Editing a nanobody against the Trichoderma SSCRP protein

The target is the SSCRP protein from Trichoderma, possibly a single domain of it: MKPLSFFTVLLAASGVNAKVTNLPKKEVKCSGVSRAFQVSDVEKAGEAAIKHKNSPIGARLYPHRYYFDRPDCPGDLWGFPLSWTIEYTGGDPGLVRGIFTFTEVGGVLEARYCGTYAHKTKPGDNNFYICT

The starting nanobody, numbered sequentially along its chain, is: QVQLQESGGGLVQAGGSLRLSCAAAGRIFVSIAMGWFRQAPGKEREFVGTMGLRTGKTYYADSVKGRFIISRDNAKNTVYLQMNSLKPEDTAVYYCAAGHALSPGDEDPAYWGQGTQVTVSS

The two are predicted to dock like this:
């Protein structure tokens, strides 16, 4: 029996851009991270999460599932590393994850921002704290 | 802090069944996942499956899908791993884990149990 599918490819036609909704209204500050993330940094992470939804990147395979309590974001939560200036493209994911849900609208995948979380800076502590 | 304690491991013949329990104590958030990893002798620890505590949704590794079932006791902070149709290759130390991210290729879970041995004889 052949696999059901080798891949599902969401082909973005020329001129189709990834859409990220519910972006924060101000920069995002994370305890233990000295530089705030601009709204554009969050948007780029969401766009990259859409791009890699079915082709995860990095050693930890981003985006992947997260289990934060976000009743304002129904559906499964997915996390993608936040970066400054450009989006995460692989390598060290750092401490900070943007959290998104995905919805298909007219055959095109969209992301809804659902918060930002950061790892503690203590060695061996993999807990997350919400950023504000 | 969350403390996790596994129980229910033991020796079982191939084709048999075993049910593991993981009791969670301490400050437990309903927005956390609980799940299971295992480590066979000489191998790296591998993901077995998870359950999100708020939604009850489960995910399983392909190697156990259809044979292992994660469930929970609504009245207790306890999750279970029902292991059916056991094979010798299921022999391992089984660890309960908890955290906000418990999927393949993820970062290490925030909390781990002590482990319980499962041995499947042929």
């Amino acid at each position: 029996m052949k696999p059901l599918s080798f891949f599902t490819v969401l082909l973005a036609a020329s001129g189709v851009n990834a859409k990220v909704t519910n972006l924060p209204k101000k920069e995002v500050k994370c305890s233990g991270v000295s530089r705030a993330f601009q709204v554009s940094d969050v948007e780029k992470a969401g766009e990259a999460a859409i791009k890699h939804k079915n082709s995860p990147i990095g050693a930890r395979l981003y985006p992947h599932r997260y289990y934060f309590d976000r009743p304002d974001c129904p559906g499964d939560l997915w996390g993608f590393p936040l970066s400054w200036t450009i989006e995460y493209t692989g390598g060290d994911p750092g401490l900070v994850r943007g959290i998104f849900t995905f919805t298909e609208v007219g055959g095109v995948l969209e992301a809804r921002y659902c918060g930002t979380y950061a790892h503690k800076t203590k060695p061996g502590d993999n807990n997350f704290y919400i950023c504000t | 802090q969350v403390q996790l304690q596994e129980s229910g491991g033991g020796l079982v013949q191939a084709g048999g069944s075993l049910r593991l329990s993981c009791a969670a104590a301490g400050r437990i958030f309903v927005s956390i996942a609980m799940g299971w990893f295992r480590q066979a002798p000489g191998k790296e620890r591998e993901f077995v499956g998870t359950m999100g505590l708020r939604t009850g949704k489960t995910y399983y590794a392909d190697s156990v899908k259809g044979r292992f079932i994660i469930s929970r006791d609504n009245a207790k902070n306890t999750v279970y791993l029902q292991m059916n149709s056991l094979k010798p290759e299921d022999t391992a130390v089984y660890y309960c884990a908890a955290g906000h991210a418990l999927s393949p290729g993820d970062e290490d879970p925030a909390y781990w149990g002590q482990g319980t041995q499962v041995t499947v004889s042929s």

All structures and effects on binding here are computed predictions, not measurements.

What happens when the starting design receives S31N+P109A?

Result: The predicted effect is negative, and the start remains the best design so far. Binder Ser31, in CDR1, rests against target Phe68 and Asp69, while Pro109, in CDR3, only grazes target Asn126. The edited design has no reliable pose, so its contacts cannot explain the loss.

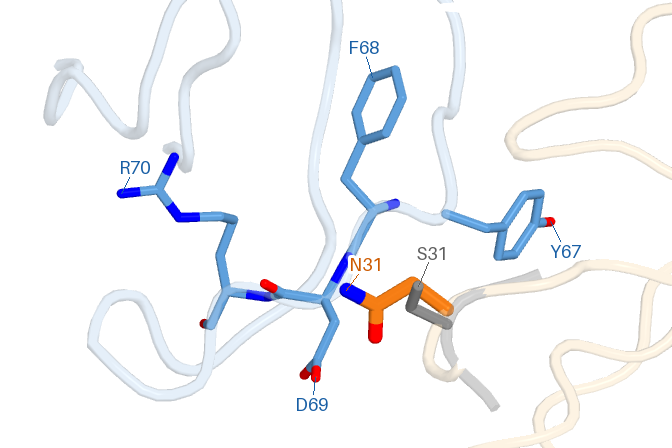
S31N is overlaid on the earlier pose near target Phe68 and Asp69, with the old side chain gray, the new one orange and target residues blue. In every panel, a dashed line is a polar contact in that particular model; the text goes by what most predictions agree on, which may be fewer bonds.

How does the starting design respond to H100R+P104D, both in CDR3?

Result: It scores far above the start, and both edits are kept. Binder Pro104 hardly reaches the target, but Asp104 lies against target His64, Arg65 and Tyr67, hydrogen-bonding to Tyr67 and pairing backbones with Arg65. Proline lacks a backbone NH, so replacing it may allow that pairing. Binder Arg100 gives up histidine's contacts with target Tyr67 and Phe68, stays against Phe128, and hydrogen-bonds to Asn127 and the Phe128 backbone. The pose shifts: binder Ser31 and Ala33 lose their contacts, while Phe47, Thr50 and Tyr59 gather around target Tyr67.

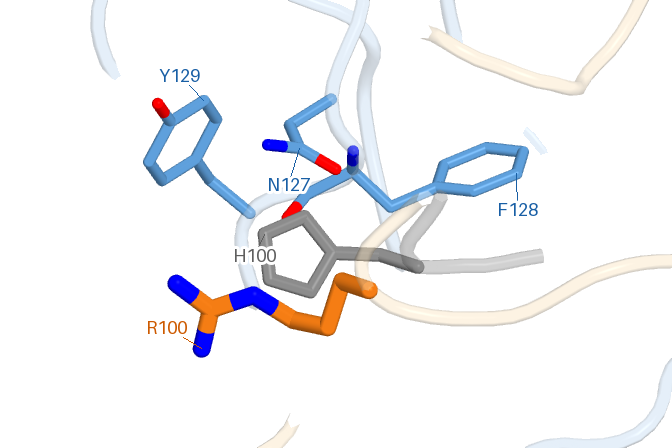
H100R is shown near target Asn127 and Phe128, with the old binder overlaid on the new pose.

What does G99L+S103D, also in CDR3, do to this new best design?

Result: The predicted effect is strongly negative, and neither edit stays. Binder Gly99 only brushes target Asn127, whereas Ser103 hydrogen-bonds to target His64 and sits against Tyr66. No dependable pose emerges afterward. Leucine may crowd the loop, or aspartate may be a poor substitute for serine's small, neutral hydroxyl.

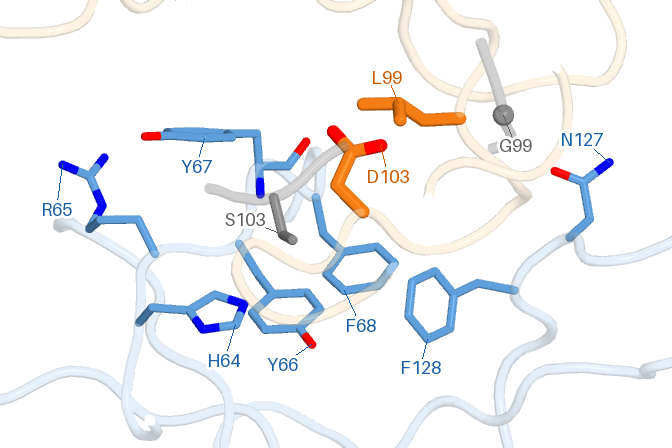
G99L and S103D are overlaid on the earlier pose near target His64, Tyr66 and Asn127.

How does T55Y+Y59L, in CDR2, compare with the best design so far?

Result: It scores below that design and is set aside. Binder Tyr55 reaches target Asp69, Arg70 and Pro71, where threonine only skims Asp69. Leu59 keeps tyrosine's contact with target Tyr67 and adds Arg65. But the pose moves, and although other contacts form, binder Phe47 leaves target Tyr67, binder Arg54 loses its salt bridge to Asp69, and binder Asp104 leaves His64. The new contacts apparently do not repay those losses.

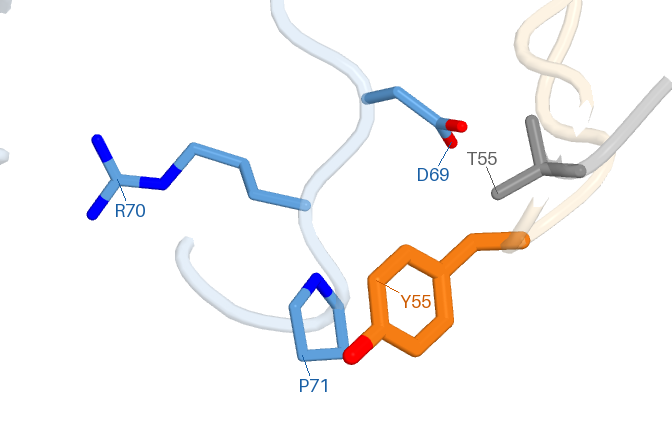
T55Y is shown beside target Asp69, Arg70 and Pro71.

What follows from R100M+D104W in CDR3?

Result: The design falls far below the best so far and is dropped. Its placement on the target is uncertain. Methionine cannot reproduce the side-chain hydrogen bond from binder Arg100 to the target Phe128 backbone, and tryptophan puts a bulky ring where binder Asp104 hydrogen-bonds to target Tyr67. Either could contribute.

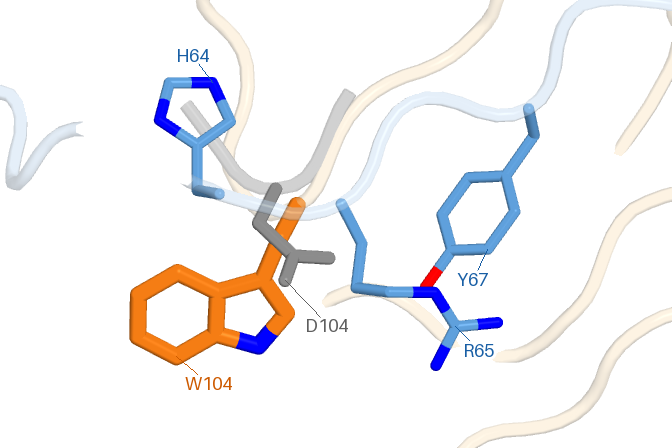
D104W is shown beside target His64, Arg65 and Tyr67.

What is the effect of F29R+S103D?

Result: A large negative effect is predicted, with no trustworthy pose, so both edits are discarded. Binder Phe29, in CDR1, has no lasting contact with the target. S103D has now fared badly with different partners, which casts suspicion on disturbing serine's fit against target His64 and Tyr66, without isolating it.

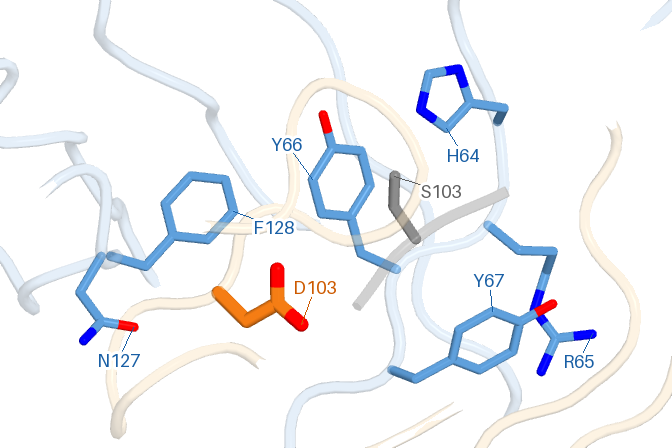
S103D is overlaid on the earlier pose near target His64 and Tyr66.

How does the best design so far take F29L+D106E?

Result: The variant scores far below it and is not kept. Binder residue 29 stays off the target. In CDR3, Asp106 forms a salt bridge with target Arg60, but Glu106 scarcely touches that residue, suggesting that reach matters as well as charge. Binder CDR2 trades its salt bridge to target Asp69 for backbone hydrogen bonds, and binder Asp104 and Asp108 lose their contact with target His64 and hydrogen bond to Tyr66, respectively.

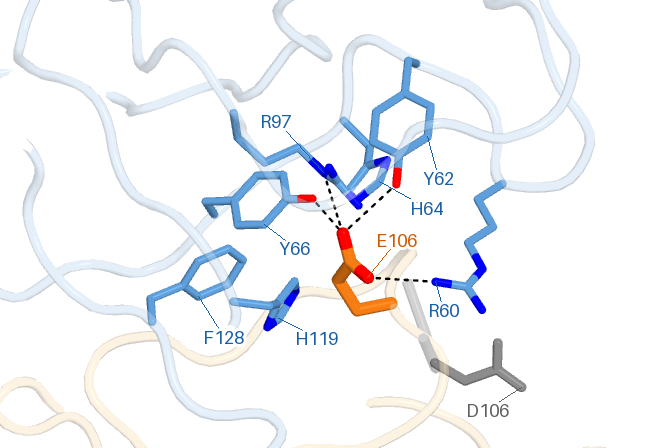
D106E is shown near target Arg60, Tyr62 and His64.

What about F29L+A110Q?

Result: The predicted effect is strongly negative, and the edits are left behind. Binder Ala110, in CDR3, nestles against target Asn126 and Asn127, where glutamine may be too large. With no reliable pose that is only a guess, and F29L could matter through the binder's own fold.

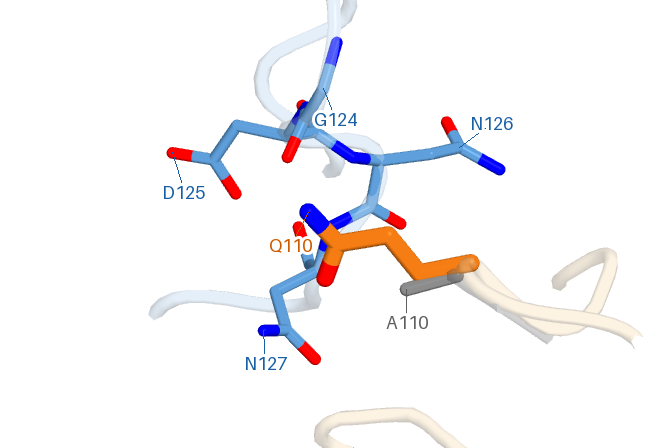
A110Q is overlaid on the earlier pose near target Asn126 and Asn127.

What happens with G52L+P109A?

Result: This design scores above the best so far and replaces it. In CDR2, binder Gly52 makes no sustained contact, while Leu52 lies against target Tyr67 and Phe68, a natural match of hydrophobic side chain and aromatic rings. Binder Ala109 loses proline's backbone hydrogen bond to target Asn126. Elsewhere, binder Ala101 meets target Phe128, and binder Asp104 adds a hydrogen bond to the Arg65 backbone. Leucine is a plausible source of the gain, but it is not tested alone.

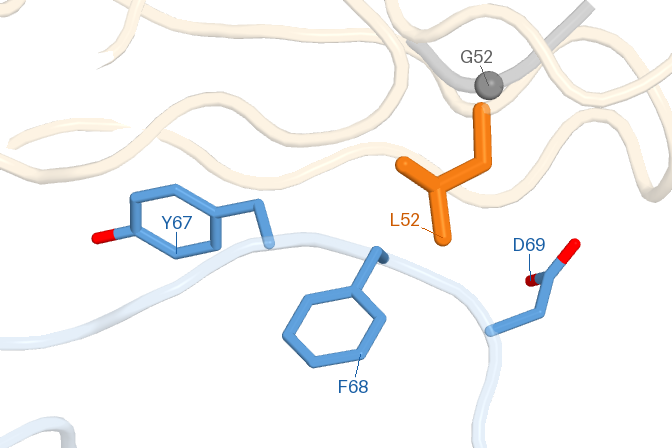
G52L is shown beside target Tyr67, Phe68 and Asp69.

Building on that design, what does L52N+L102I do?

Result: The predicted effect is neutral, so both leucines stay. Binder Asn52 leaves the target's aromatic rings and hydrogen-bonds to Asp69, suggesting that this position can use either neighboring surface. In CDR3, Ile102 preserves the backbone pairing with target Tyr67, which needs no particular side chain. Binder Glu107 gains a salt bridge to target Arg97, while binder Asp104 loses its added bond to Arg65.

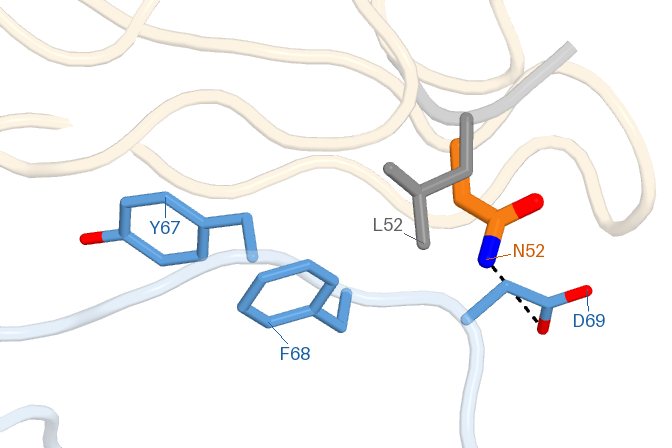
L52N is shown beside target Tyr67, Phe68 and Asp69.

How does S103Y+A109Y, in CDR3, fare?

Result: It lands far below the best design so far, without a settled pose, and is dropped. Binder Ala109 has no regular target contact, but Ser103 sits directly against target His64 and Tyr66. Tyrosine retains a hydroxyl, yet carries it on a ring that may not fit there.

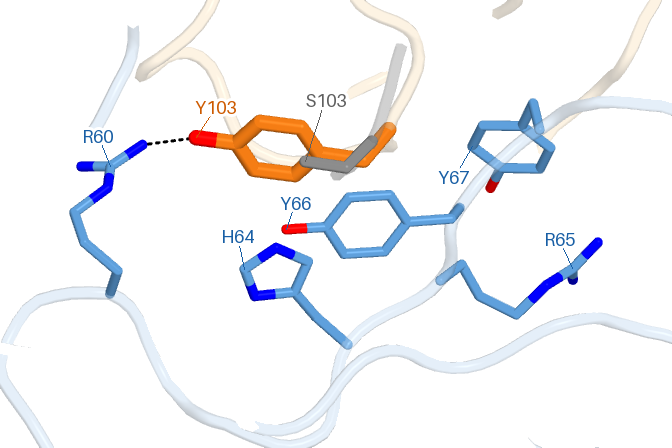
S103Y is shown near target His64, Arg65 and Tyr66.

What comes of L52K+S103E?

Result: The predicted effect is large and negative, and neither edit is adopted. The pose is again uncertain. Lysine brings charge to binder Leu52's place beside target Tyr67 and Phe68, and glutamate replaces binder Ser103 beside His64 and Tyr66. Aspartate, tyrosine and glutamate are all larger than serine, so limited room could explain every result at 103, although each came with another edit.

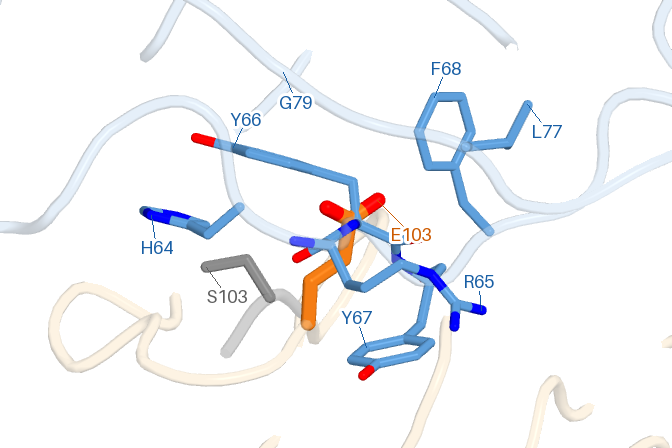
S103E is overlaid on the earlier pose near target His64 and Tyr66.

Where does D104V+D108G, in CDR3, leave the design?

Result: It scores below the best so far, and both aspartates stay. Binder Val104 keeps its backbone pairing with target Arg65 but loses aspartate's side-chain hydrogen bonds and its contacts with His64 and Tyr67. Binder Asp108 hydrogen-bonds to target Tyr66 and His119 and touches Phe128, whereas Gly108 offers only a backbone bond to Asn126. Binder Ser103 also loses its bond to target His64. Dismantling this polar network probably outweighs the contacts gained elsewhere.

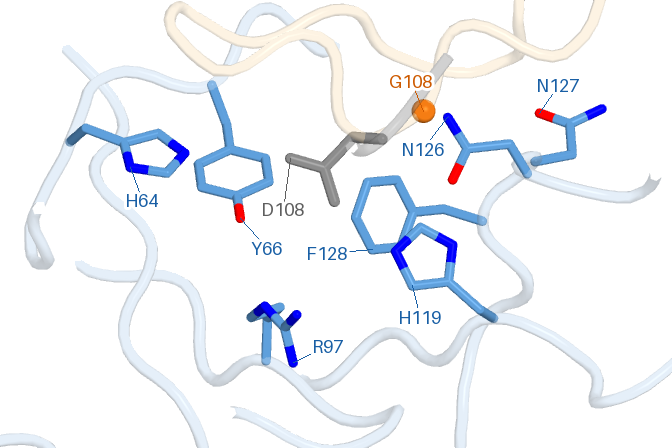
D108G is shown near target Tyr66, His119, Asn126 and Phe128.

What is the outcome of F29D+R100H?

Result: The design scores about level with the best so far, which is retained. Binder Asp29, like phenylalanine, stays clear of the target. Binder His100 rests on target Phe128 as arginine does, and its backbone hydrogen-bonds to Asn127. Restoring the original histidine at no apparent cost hints that P104D supplied much of the earlier gain, though other residues now differ too.

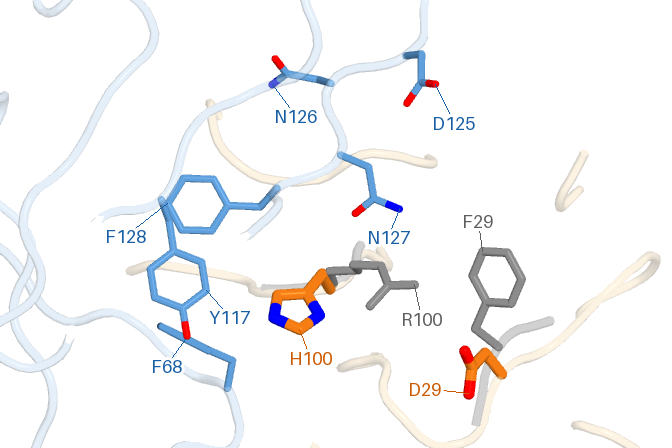
R100H and F29D are shown with target Asn126, Asn127 and Phe128.

What does A101V+G105S do in CDR3?

Result: The predicted effect is positive, making this the best design so far. Binder Val101 keeps alanine's contacts with target Phe68 and Phe128 and also reaches Tyr66. Binder Ser105 settles against target His64, which glycine barely meets. Both small enlargements seem to fill available space, and their contributions cannot be separated.

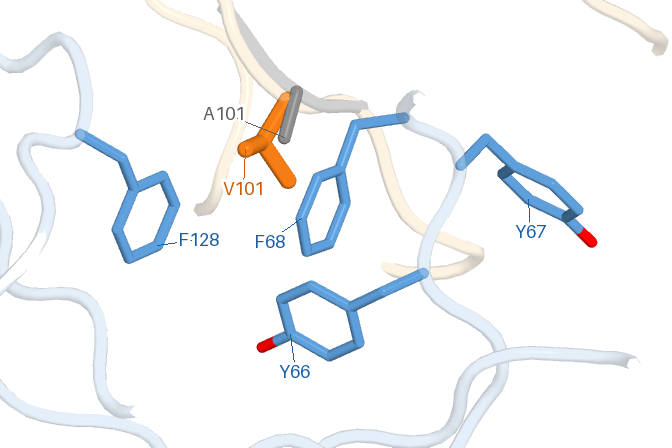
A101V is shown among target Tyr66, Phe68 and Phe128.

How does that design respond to D104L+D108E?

Result: The variant scores below it, so the edits are not carried forward. Binder Leu104 still lies against target His64, Arg65 and Tyr67 and keeps the backbone pairing, but cannot make aspartate's side-chain hydrogen bonds. Binder Glu108 retains aspartate's salt bridge to target Arg97 and hydrogen bond to Tyr66, yet loses the bonds to His64 and His119 and the contact with Phe128. Preserving packing and charge seems insufficient without the short carboxylates' geometry.

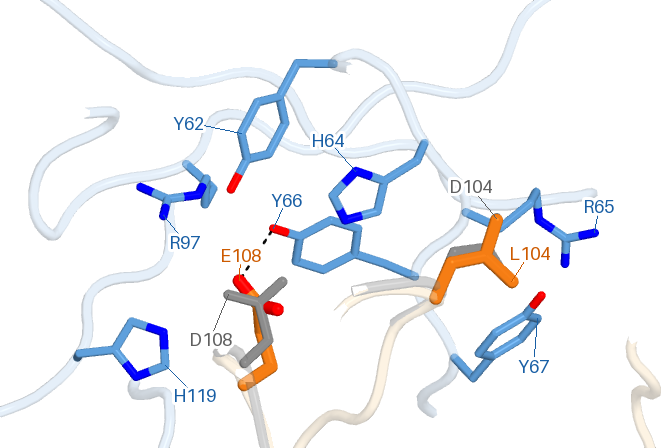
D104L and D108E are shown near target His64, Tyr67, Arg97 and His119.

What happens with Y59F+A109H?

Result: A strongly negative effect is predicted, and both edits are dropped. Binder Phe59 rests on target Tyr67 as tyrosine does. His109 keeps the backbone hydrogen bond to target Asn126 that Ala109 makes in the best design so far. Binder Tyr111 loses its hydrogen bond to target Asn127, but the contacts do little to explain so large a fall.

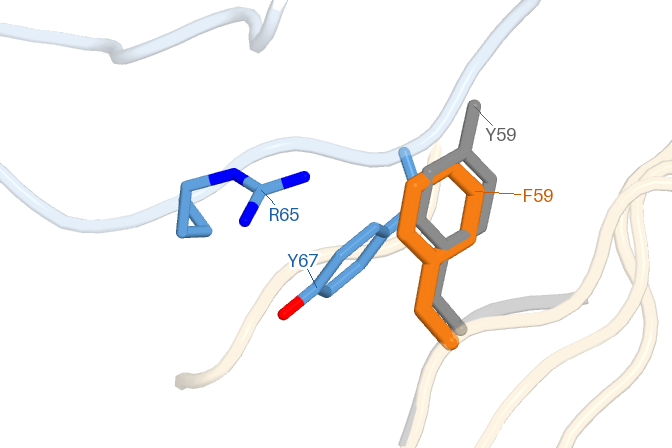
Y59F is shown beside target Arg65 and Tyr67.

The best design overall carries G52L+H100R+A101V+P104D+G105S+P109A. It scores far above the start, and its interface is predicted with confidence.

Its sequence is: QVQLQESGGGLVQAGGSLRLSCAAAGRIFVSIAMGWFRQAPGKEREFVGTMLLRTGKTYYADSVKGRFIISRDNAKNTVYLQMNSLKPEDTAVYYCAAGRVLSDSDEDAAYWGQGTQVTVSS

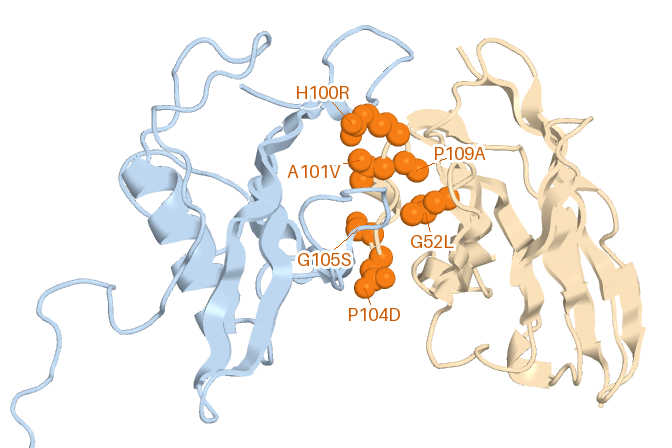
The final complex shows the target in pale blue and the binder in pale orange, with side chains that differ from the start as orange spheres.

The predictions favor a binder whose CDR3 follows the target strand from His64 to Tyr67, pairing backbones through binder positions 102 and 104. They favor small Ser103 and Ser105 beside target His64, and short carboxylates at binder 104 and 108, the first hydrogen-bonding to target Arg65 and Tyr67, the second engaging His64, Tyr66, Arg97 and His119. Binder Asp106 and Glu107 complement target Arg60, with Glu107 also reaching Arg97.

The target's aromatic rings are predicted to suit modest hydrophobic side chains: binder Val101 among Tyr66, Phe68 and Phe128, and binder Leu52 against Tyr67 and Phe68, with binder Phe47, Thr50 and Tyr59 also surrounding Tyr67. Asparagine at binder 52, histidine at 100 and isoleucine at 102 appear tolerated. The predictions disfavor enlarging binder Ser103 or Ala110, lengthening or removing the CDR3 aspartates, replacing Tyr59 and putting bulky rings at 109, though each lesson rests on paired edits.